The target is a HEAT repeat-containing protein from Actinomycetes, possibly a single domain of it.

Target sequence: MDMNQTSPTDVTRALSAADAPVRLRAALQIGTSADPATIADLIDRCAVESDFFVRDMLTWALCRLSADITVPPLIGELNSPKSQARSQALHTLSKIGDRRAWPAVSALVHDTDDEVARSAWRAAVALVPSGYEAALAHDMASELGRGDREMALSLSRALVALGDAAVAALDTAASDADPAVSAHAVATQRLWDDPEGGFTLSTQIAKRVAATGTSS

Starting minibinder sequence: SSYSQKIFESLVAAFKEVLKENRKQLEEEIAENRDELSEEEIKQLREDLTAEQKAQEANFRKYLKDYLF

The predicted pose of the binder on its target:
Amino acid sequence: MDMNQTSPTDVTRALSAADAPVRLRAALQIGTSADPATIADLIDRCAVESDFFVRDMLTWALCRLSADITVPPLIGELNSPKSQARSQALHTLSKIGDRRAWPAVSALVHDTDDEVARSAWRAAVALVPSGYEAALAHDMASELGRGDREMALSLSRALVALGDAAVAALDTAASDADPAVSAHAVATQRLWDDPEGGFTLSTQIAKRVAATGTSS
Amino acid sequence: SSYSQKIFESLVAAFKEVLKENRKQLEEEIAENRDELSEEEIKQLREDLTAEQKAQEANFRKYLKDYLF
């Protein structure tokens, strides 16, 4: 009787196994083999995988393959109706680092799904072409005031990562009439000046910073 | 954190089990095809896998460090 060897079909079937450790081993085996025929199975599993570590190993497995063959189907995944499919594709595209994905990634920075938007901000910063940083900063700054504290921190970190290119957008937002926007902009400016000082969304802190008006 | 280090070590251990299985598969293929392989070909197959697995583990460890830390 023929013994079951690990074949491509058996390994890709294991990506759907009930037990996360089995799925994890399958993702690791696929990434080690680096077989281009597995791309669709990896992307499809990213869309539905509930285990965080399995999802990360699916991304790793995709990163083992040439960007020439992975980037086009991942860009296509950004049109999926499933929010997890879009957010995982953004995460994977950011890890691949191929700027051909820039137009598609930048189009998602205003996505209505919070996790997709957060993934798009990180991916956009990772992929932004030289010379486009200020335009990206202004585009992302329209999202200031959005979401809860964790979402706000994600945007703030993305803007800080753009460095000097974000200064003008943050200065404008710090004077916004909407207190949610201005508090978030001030918190982002404070994060830039003191990365270890914590992240506080407080109109009282914003008012104190404005009143002390330090300039040199 | 201590949790990041434990996760790192657990994933590396799982990865090494995959590498062990791949080496077992090579040895089974060698055994099944012994009459068709010279000693020099067998030596080269084993050396190629060793070099490949060293690179694979280094790549995986770097990926995990960039992600977890």

All structures and binding effects described here are computed predictions, and none has been measured.

The first candidate makes the substitution F60I in the binder's second helix, and predicted affinity falls sharply. In the starting design, F60 rests against target L28, M57 and W60, whereas the isoleucine variant cannot be placed on the target with confidence. Isoleucine is still hydrophobic, but its shorter, branched side chain probably cannot span these residues as a flat ring does. The starting sequence remains the working design.

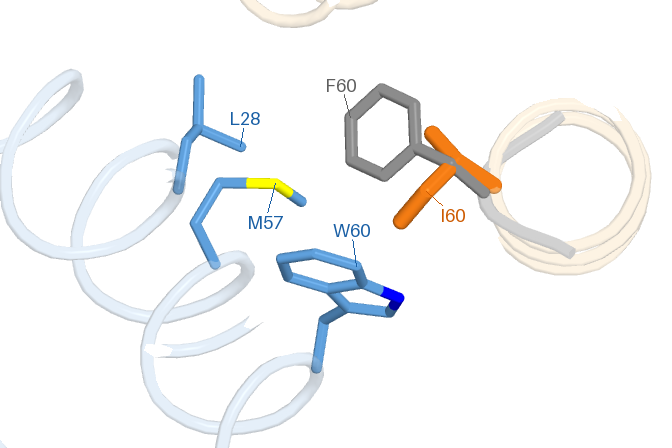
F60I overlaid on the earlier design's pose, with the old side chain in gray, the new one in orange and target L28, M57 and W60 in blue. In every panel, a dashed line is a polar contact in that particular model; the description keeps to bonds found in a majority of the models.

V18A, in the binder's first helix, is computed to be unfavorable. Valine lies against target L28 and Q29, and with alanine there is no reliable model of the complex. Trimming the side chain to a methyl group likely leaves a gap at this contact, so V18 stays.

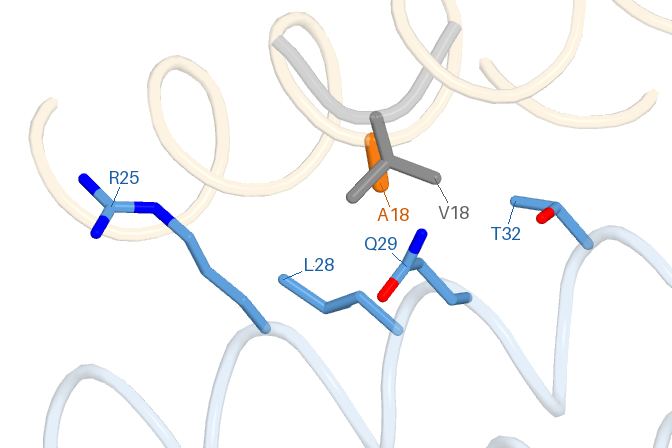
V18A shown with target R25, L28, Q29 and T32.

With F60H, predicted affinity drops steeply. Histidine keeps an aromatic ring, yet no dependable binding arrangement emerges. It is smaller and more polar than phenylalanine, which suggests that the patch formed by target L28, M57 and W60 needs a broad nonpolar surface and that aromaticity alone is insufficient. The binder keeps F60.

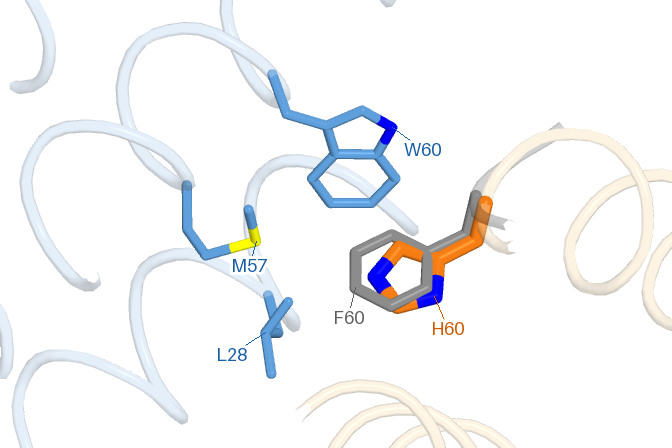
F60H superimposed on the earlier pose, beside target L28, M57 and W60.

The next candidate, Y63V in the second helix, is computed to be strongly unfavorable. Binder Y63 hydrogen bonds to both the backbone and the side chain of target D56 while leaning on target W60. Valine has neither the hydroxyl nor the reach for these contacts, a plausible reason why its complex is left uncertain. Tyrosine is retained.

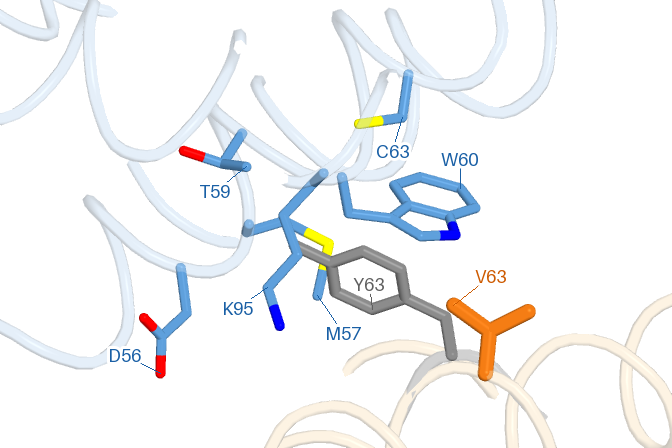
Y63V among target D56, M57, T59, W60, C63 and K95.

F15A in the first helix brings a large fall in predicted affinity. The original ring contacts target W60, the same tryptophan that binder F60 and Y63 touch. The alanine variant has no trustworthy placement, but a methyl group is presumably too short to cover its share of the indole. The substitution is set aside.

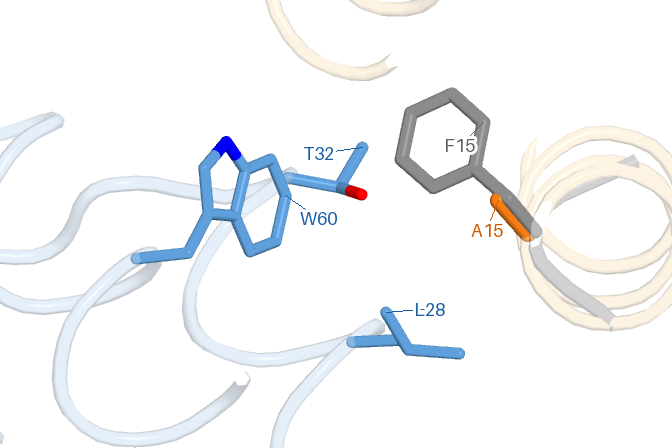
F15A laid over the earlier pose, with target L28, T32 and W60.

Predicted affinity falls with A14Y. This alanine in the binder's first helix only grazes target L28, and the tyrosine variant yields no clear bound structure. A light contact does not necessarily mean there is spare room, and the much larger ring may crowd the target surface. The working design keeps A14.

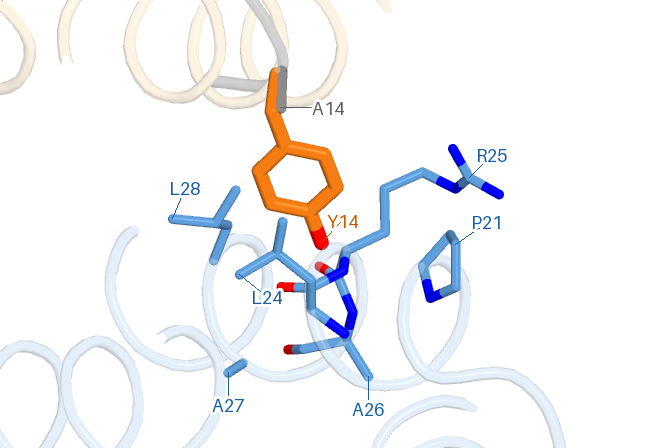
A14Y overlaid on the earlier pose, near target P21, L24, R25 and L28.

The V18F candidate is computed to be unfavorable. Valine's contacts with target L28 and Q29 give way to a model too uncertain to interpret. Since alanine and phenylalanine both do worse than valine, the site seems to prefer a hydrophobic group of intermediate size, and V18 is kept.

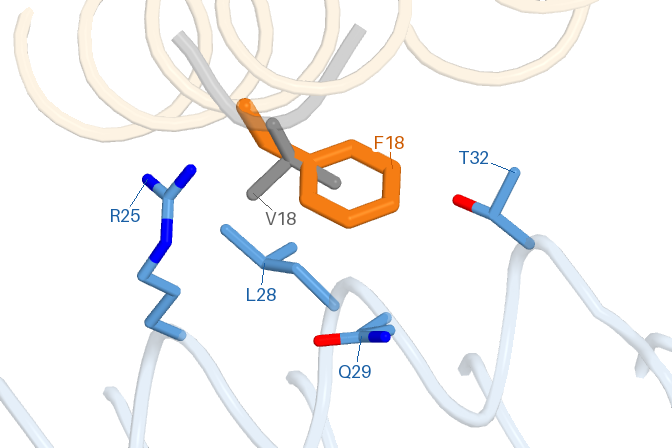
V18F next to target R25, L28, Q29 and T32.

Y63R lowers predicted affinity. In principle, arginine could pair with target D56 and lie across target W60, both partners of the tyrosine, but no convincing complex supports that idea. A flexible, charged chain may be a poor replacement for a rigid ring that holds its hydroxyl in place. The working design is still the starting sequence.

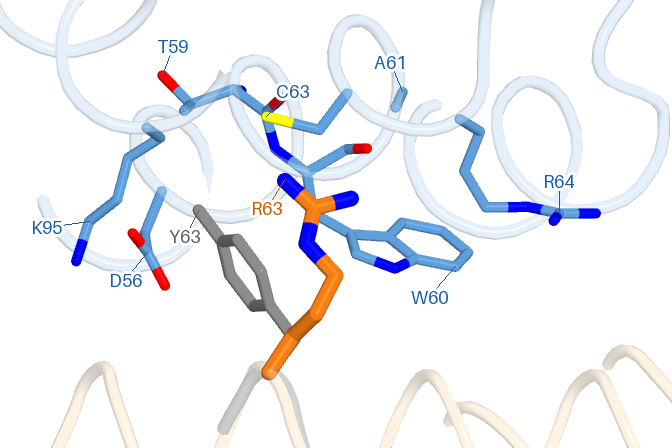
Y63R placed on the earlier pose, with target residues including D56, W60, R64 and K95.

With E52K, a charge reversal in the binder's second helix, predicted affinity rises. Neither glutamate nor lysine makes a persistent contact with the target here. Elsewhere, binder N59 loses its hydrogen bond to target W60, and binder Y63 loses the one to the side chain of target D56. The contacts therefore do not explain the gain, although longer-range electrostatics could contribute. E52K enters the working design.

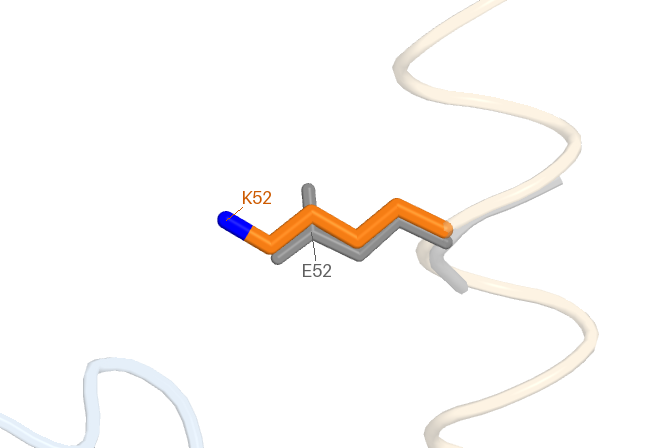
E52K, with no target residue near enough to be drawn.

Q56D, one helical turn further along the binder, is computed to be strongly favorable. The glutamine hydrogen bonds to the backbone of target T32, while the aspartate forms a salt bridge with target R64. Other contacts appear too: binder F15 now touches target T32, binder N22 hydrogen bonds to target Q29, and binder K52 takes up a hydrogen bond to the T32 backbone. The new charge pair is the likely main cause, perhaps helped by the lysine taking over glutamine's former partner. The working design now carries E52K and Q56D.

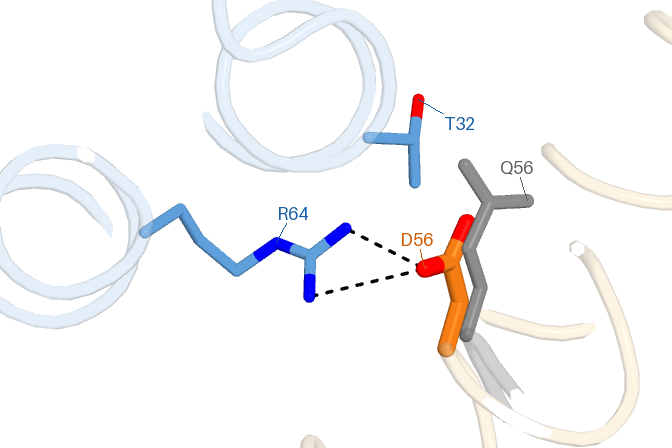
Q56D with target T32 and R64.

L64I leaves predicted affinity essentially unchanged. Leucine, in the binder's second helix, only brushes target M57, and isoleucine sits more fully against it. The closer contact brings no net benefit, possibly because a beta-branched residue is less comfortable in a helix. L64 stays.

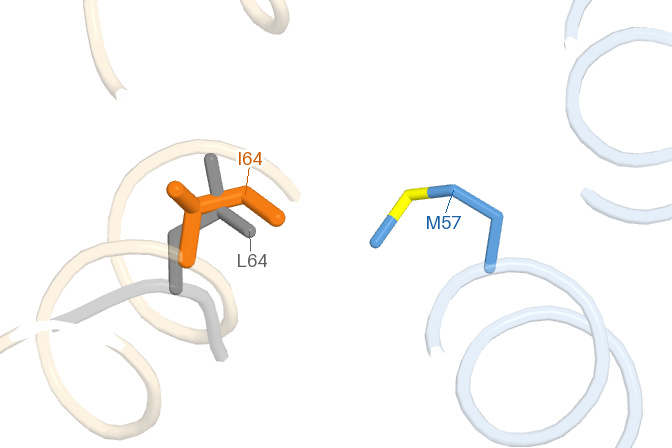
L64I beside target M57.

The first-helix substitution E29H is computed to be unfavorable. Glutamate makes only glancing contact with target M3, and histidine is similarly marginal against target M1 and D2. Such faint contacts at the target's N terminus offer no clear explanation. The binder retains E29.

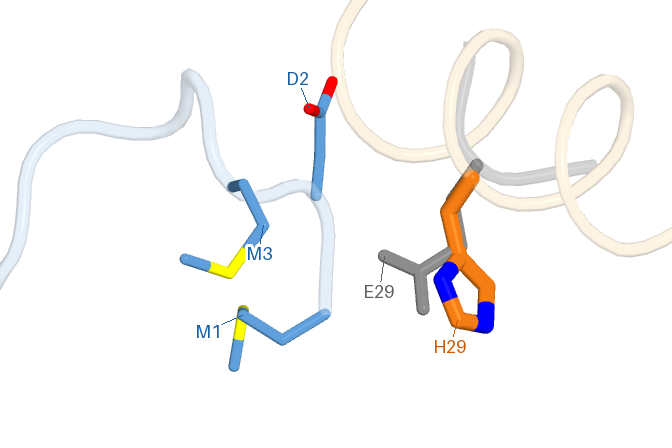
E29H near target M1, D2 and M3.

Y63R, now made in the design carrying E52K and Q56D, sends predicted affinity far down. Here the tyrosine hydrogen bonds to the backbone and side chain of target D56 and nestles against target D56, W60 and K95. Arginine again gives no reliable complex. Besides removing the ring, it would bring a positive charge near target K95, which may offset any attraction to the aspartate. Y63 is kept.

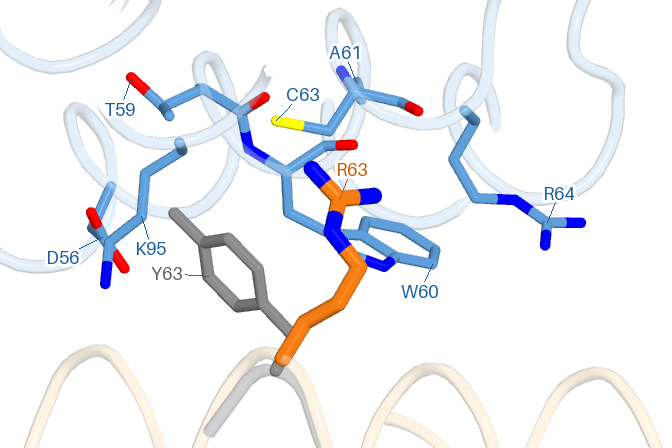
Y63R superimposed on the earlier pose, among target D56, T59, W60, R64 and K95.

F60R is computed to be highly unfavorable. Phenylalanine's contacts with target L28, M57 and W60 are nonpolar, and the arginine variant finds no well-defined position on the target. Burying a charge in that patch would probably cost more in lost hydration than it could recover. As with isoleucine and histidine, the comparison favors keeping F60.

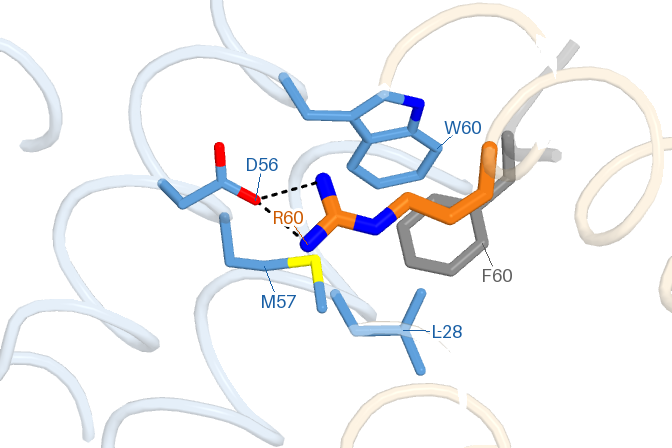
F60R with target L28, D56, M57 and W60.

Predicted affinity rises with F15L. Phenylalanine touches target T32 and W60, and leucine keeps just the tryptophan contact. Meanwhile, binder N22 gains a hydrogen bond to target T32 and binder Y63 comes to rest against target T59. Taken with the alanine result on the starting design, this suggests that the position needs enough hydrophobic bulk to reach the tryptophan, and that leucine supplies it while letting the binder settle better. F15L joins E52K and Q56D in the working design.

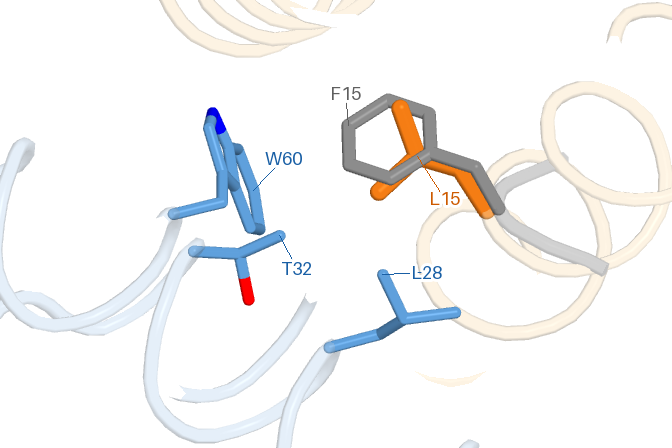
F15L alongside target L28, T32 and W60.

The binder substitution D56K causes a steep fall in predicted affinity. Aspartate pairs with target R64, and the lysine variant cannot be modelled in a dependable bound state. The likely reason is that an attraction has become a repulsion, in a region where binder K52 already sits close to that arginine. The aspartate stays.

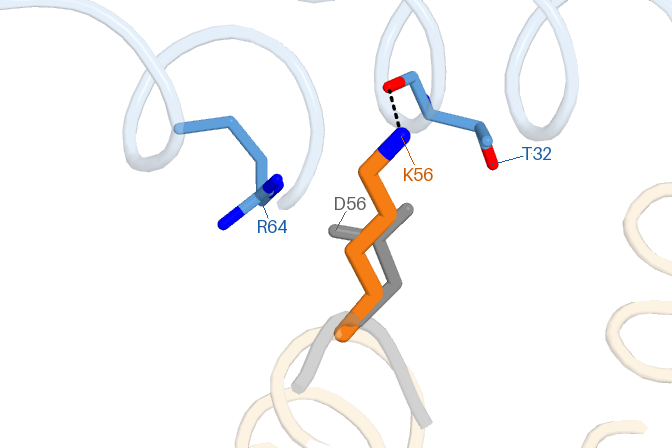
D56K shown with target T32 and R64.

Y63K is computed to be strongly unfavorable. In the working design, the tyrosine is surrounded by target D56, T59, W60 and K95 and hydrogen bonds to that aspartate, while the lysine variant's placement is uncertain. With valine, arginine and lysine all predicted to bind more weakly, the site appears to depend on tyrosine's shape and hydrogen bonding, though these variants do not separate the two. The binder keeps Y63.

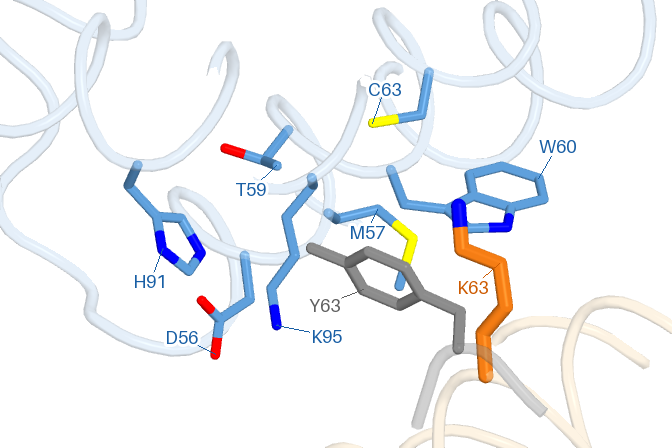
Y63K amid target D56, T59, W60, H91 and K95.

With D56M in the binder, predicted affinity falls. Methionine lies against target T32, W60 and R64 but cannot form the salt bridge. Binder K52 also loses its hydrogen bond to the target T32 backbone, and binder N59 loses its hydrogen bond to target R64. The new packing apparently does not make up for this, even though the like charges of binder K52 and target R64 are no longer close. A neutral residue costing less than lysine fits a preference for negative charge, and binder D56 is retained.

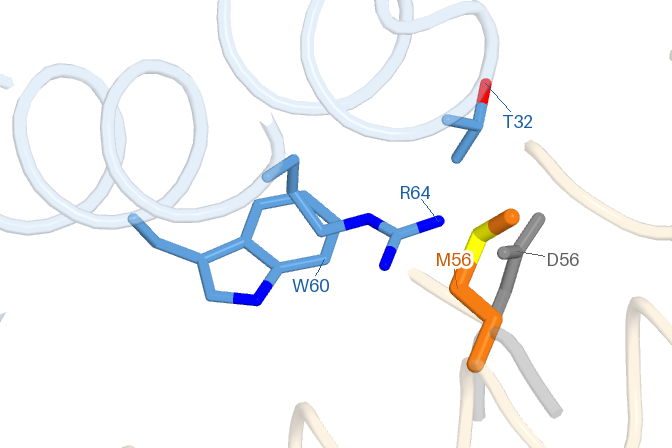
D56M against target T32, W60 and R64.

The best design overall combines F15L, E52K and Q56D. Its predicted affinity is far above that of the start, and its interface is modelled with confidence.

Final sequence: SSYSQKIFESLVAALKEVLKENRKQLEEEIAENRDELSEEEIKQLREDLTAKQKADEANFRKYLKDYLF

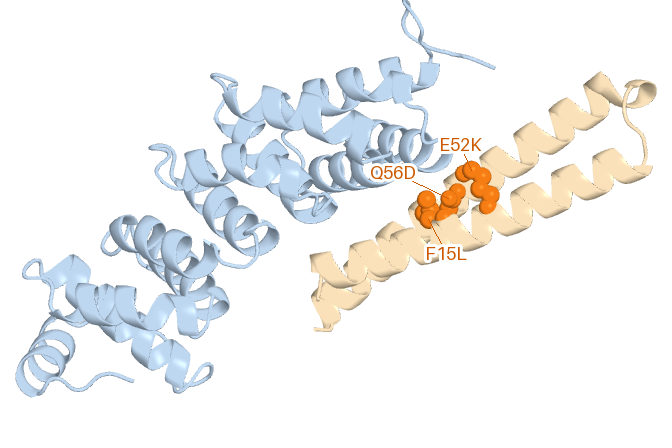
The whole final complex, with the target in pale blue, the binder in pale orange and the side chains changed by F15L, E52K and Q56D as orange spheres.

For this target, the predictions favor a hydrophobic core built around target L28, M57 and W60. Binder position 60 does best with phenylalanine, and position 63 with a tyrosine that covers the tryptophan while hydrogen bonding to target D56. On the binder's first helix, medium-sized aliphatic side chains are preferred: leucine at 15 against target W60, and valine at 18 against target L28 and Q29. The modelled interface also includes binder I7 on target F53, binder L11 on target L24, and binder Y67 on target F52 and D56, although no substitution tests these.

Beside that core, the predictions favor aspartate at binder position 56, paired with target R64. Binder N59 adds hydrogen bonds to target W60 and R64, and binder N22 and K52 hydrogen bond to target T32. Lysine is preferred to glutamate at 52, although that advantage appears even without the hydrogen bond.

The changes they disfavor in the binder are a smaller, polar or charged replacement for F60, valine or a basic residue in place of Y63, alanine at 15 or 18, a bulky ring at 14 or 18, histidine at 29, and loss of the negative charge at 56, above all its reversal.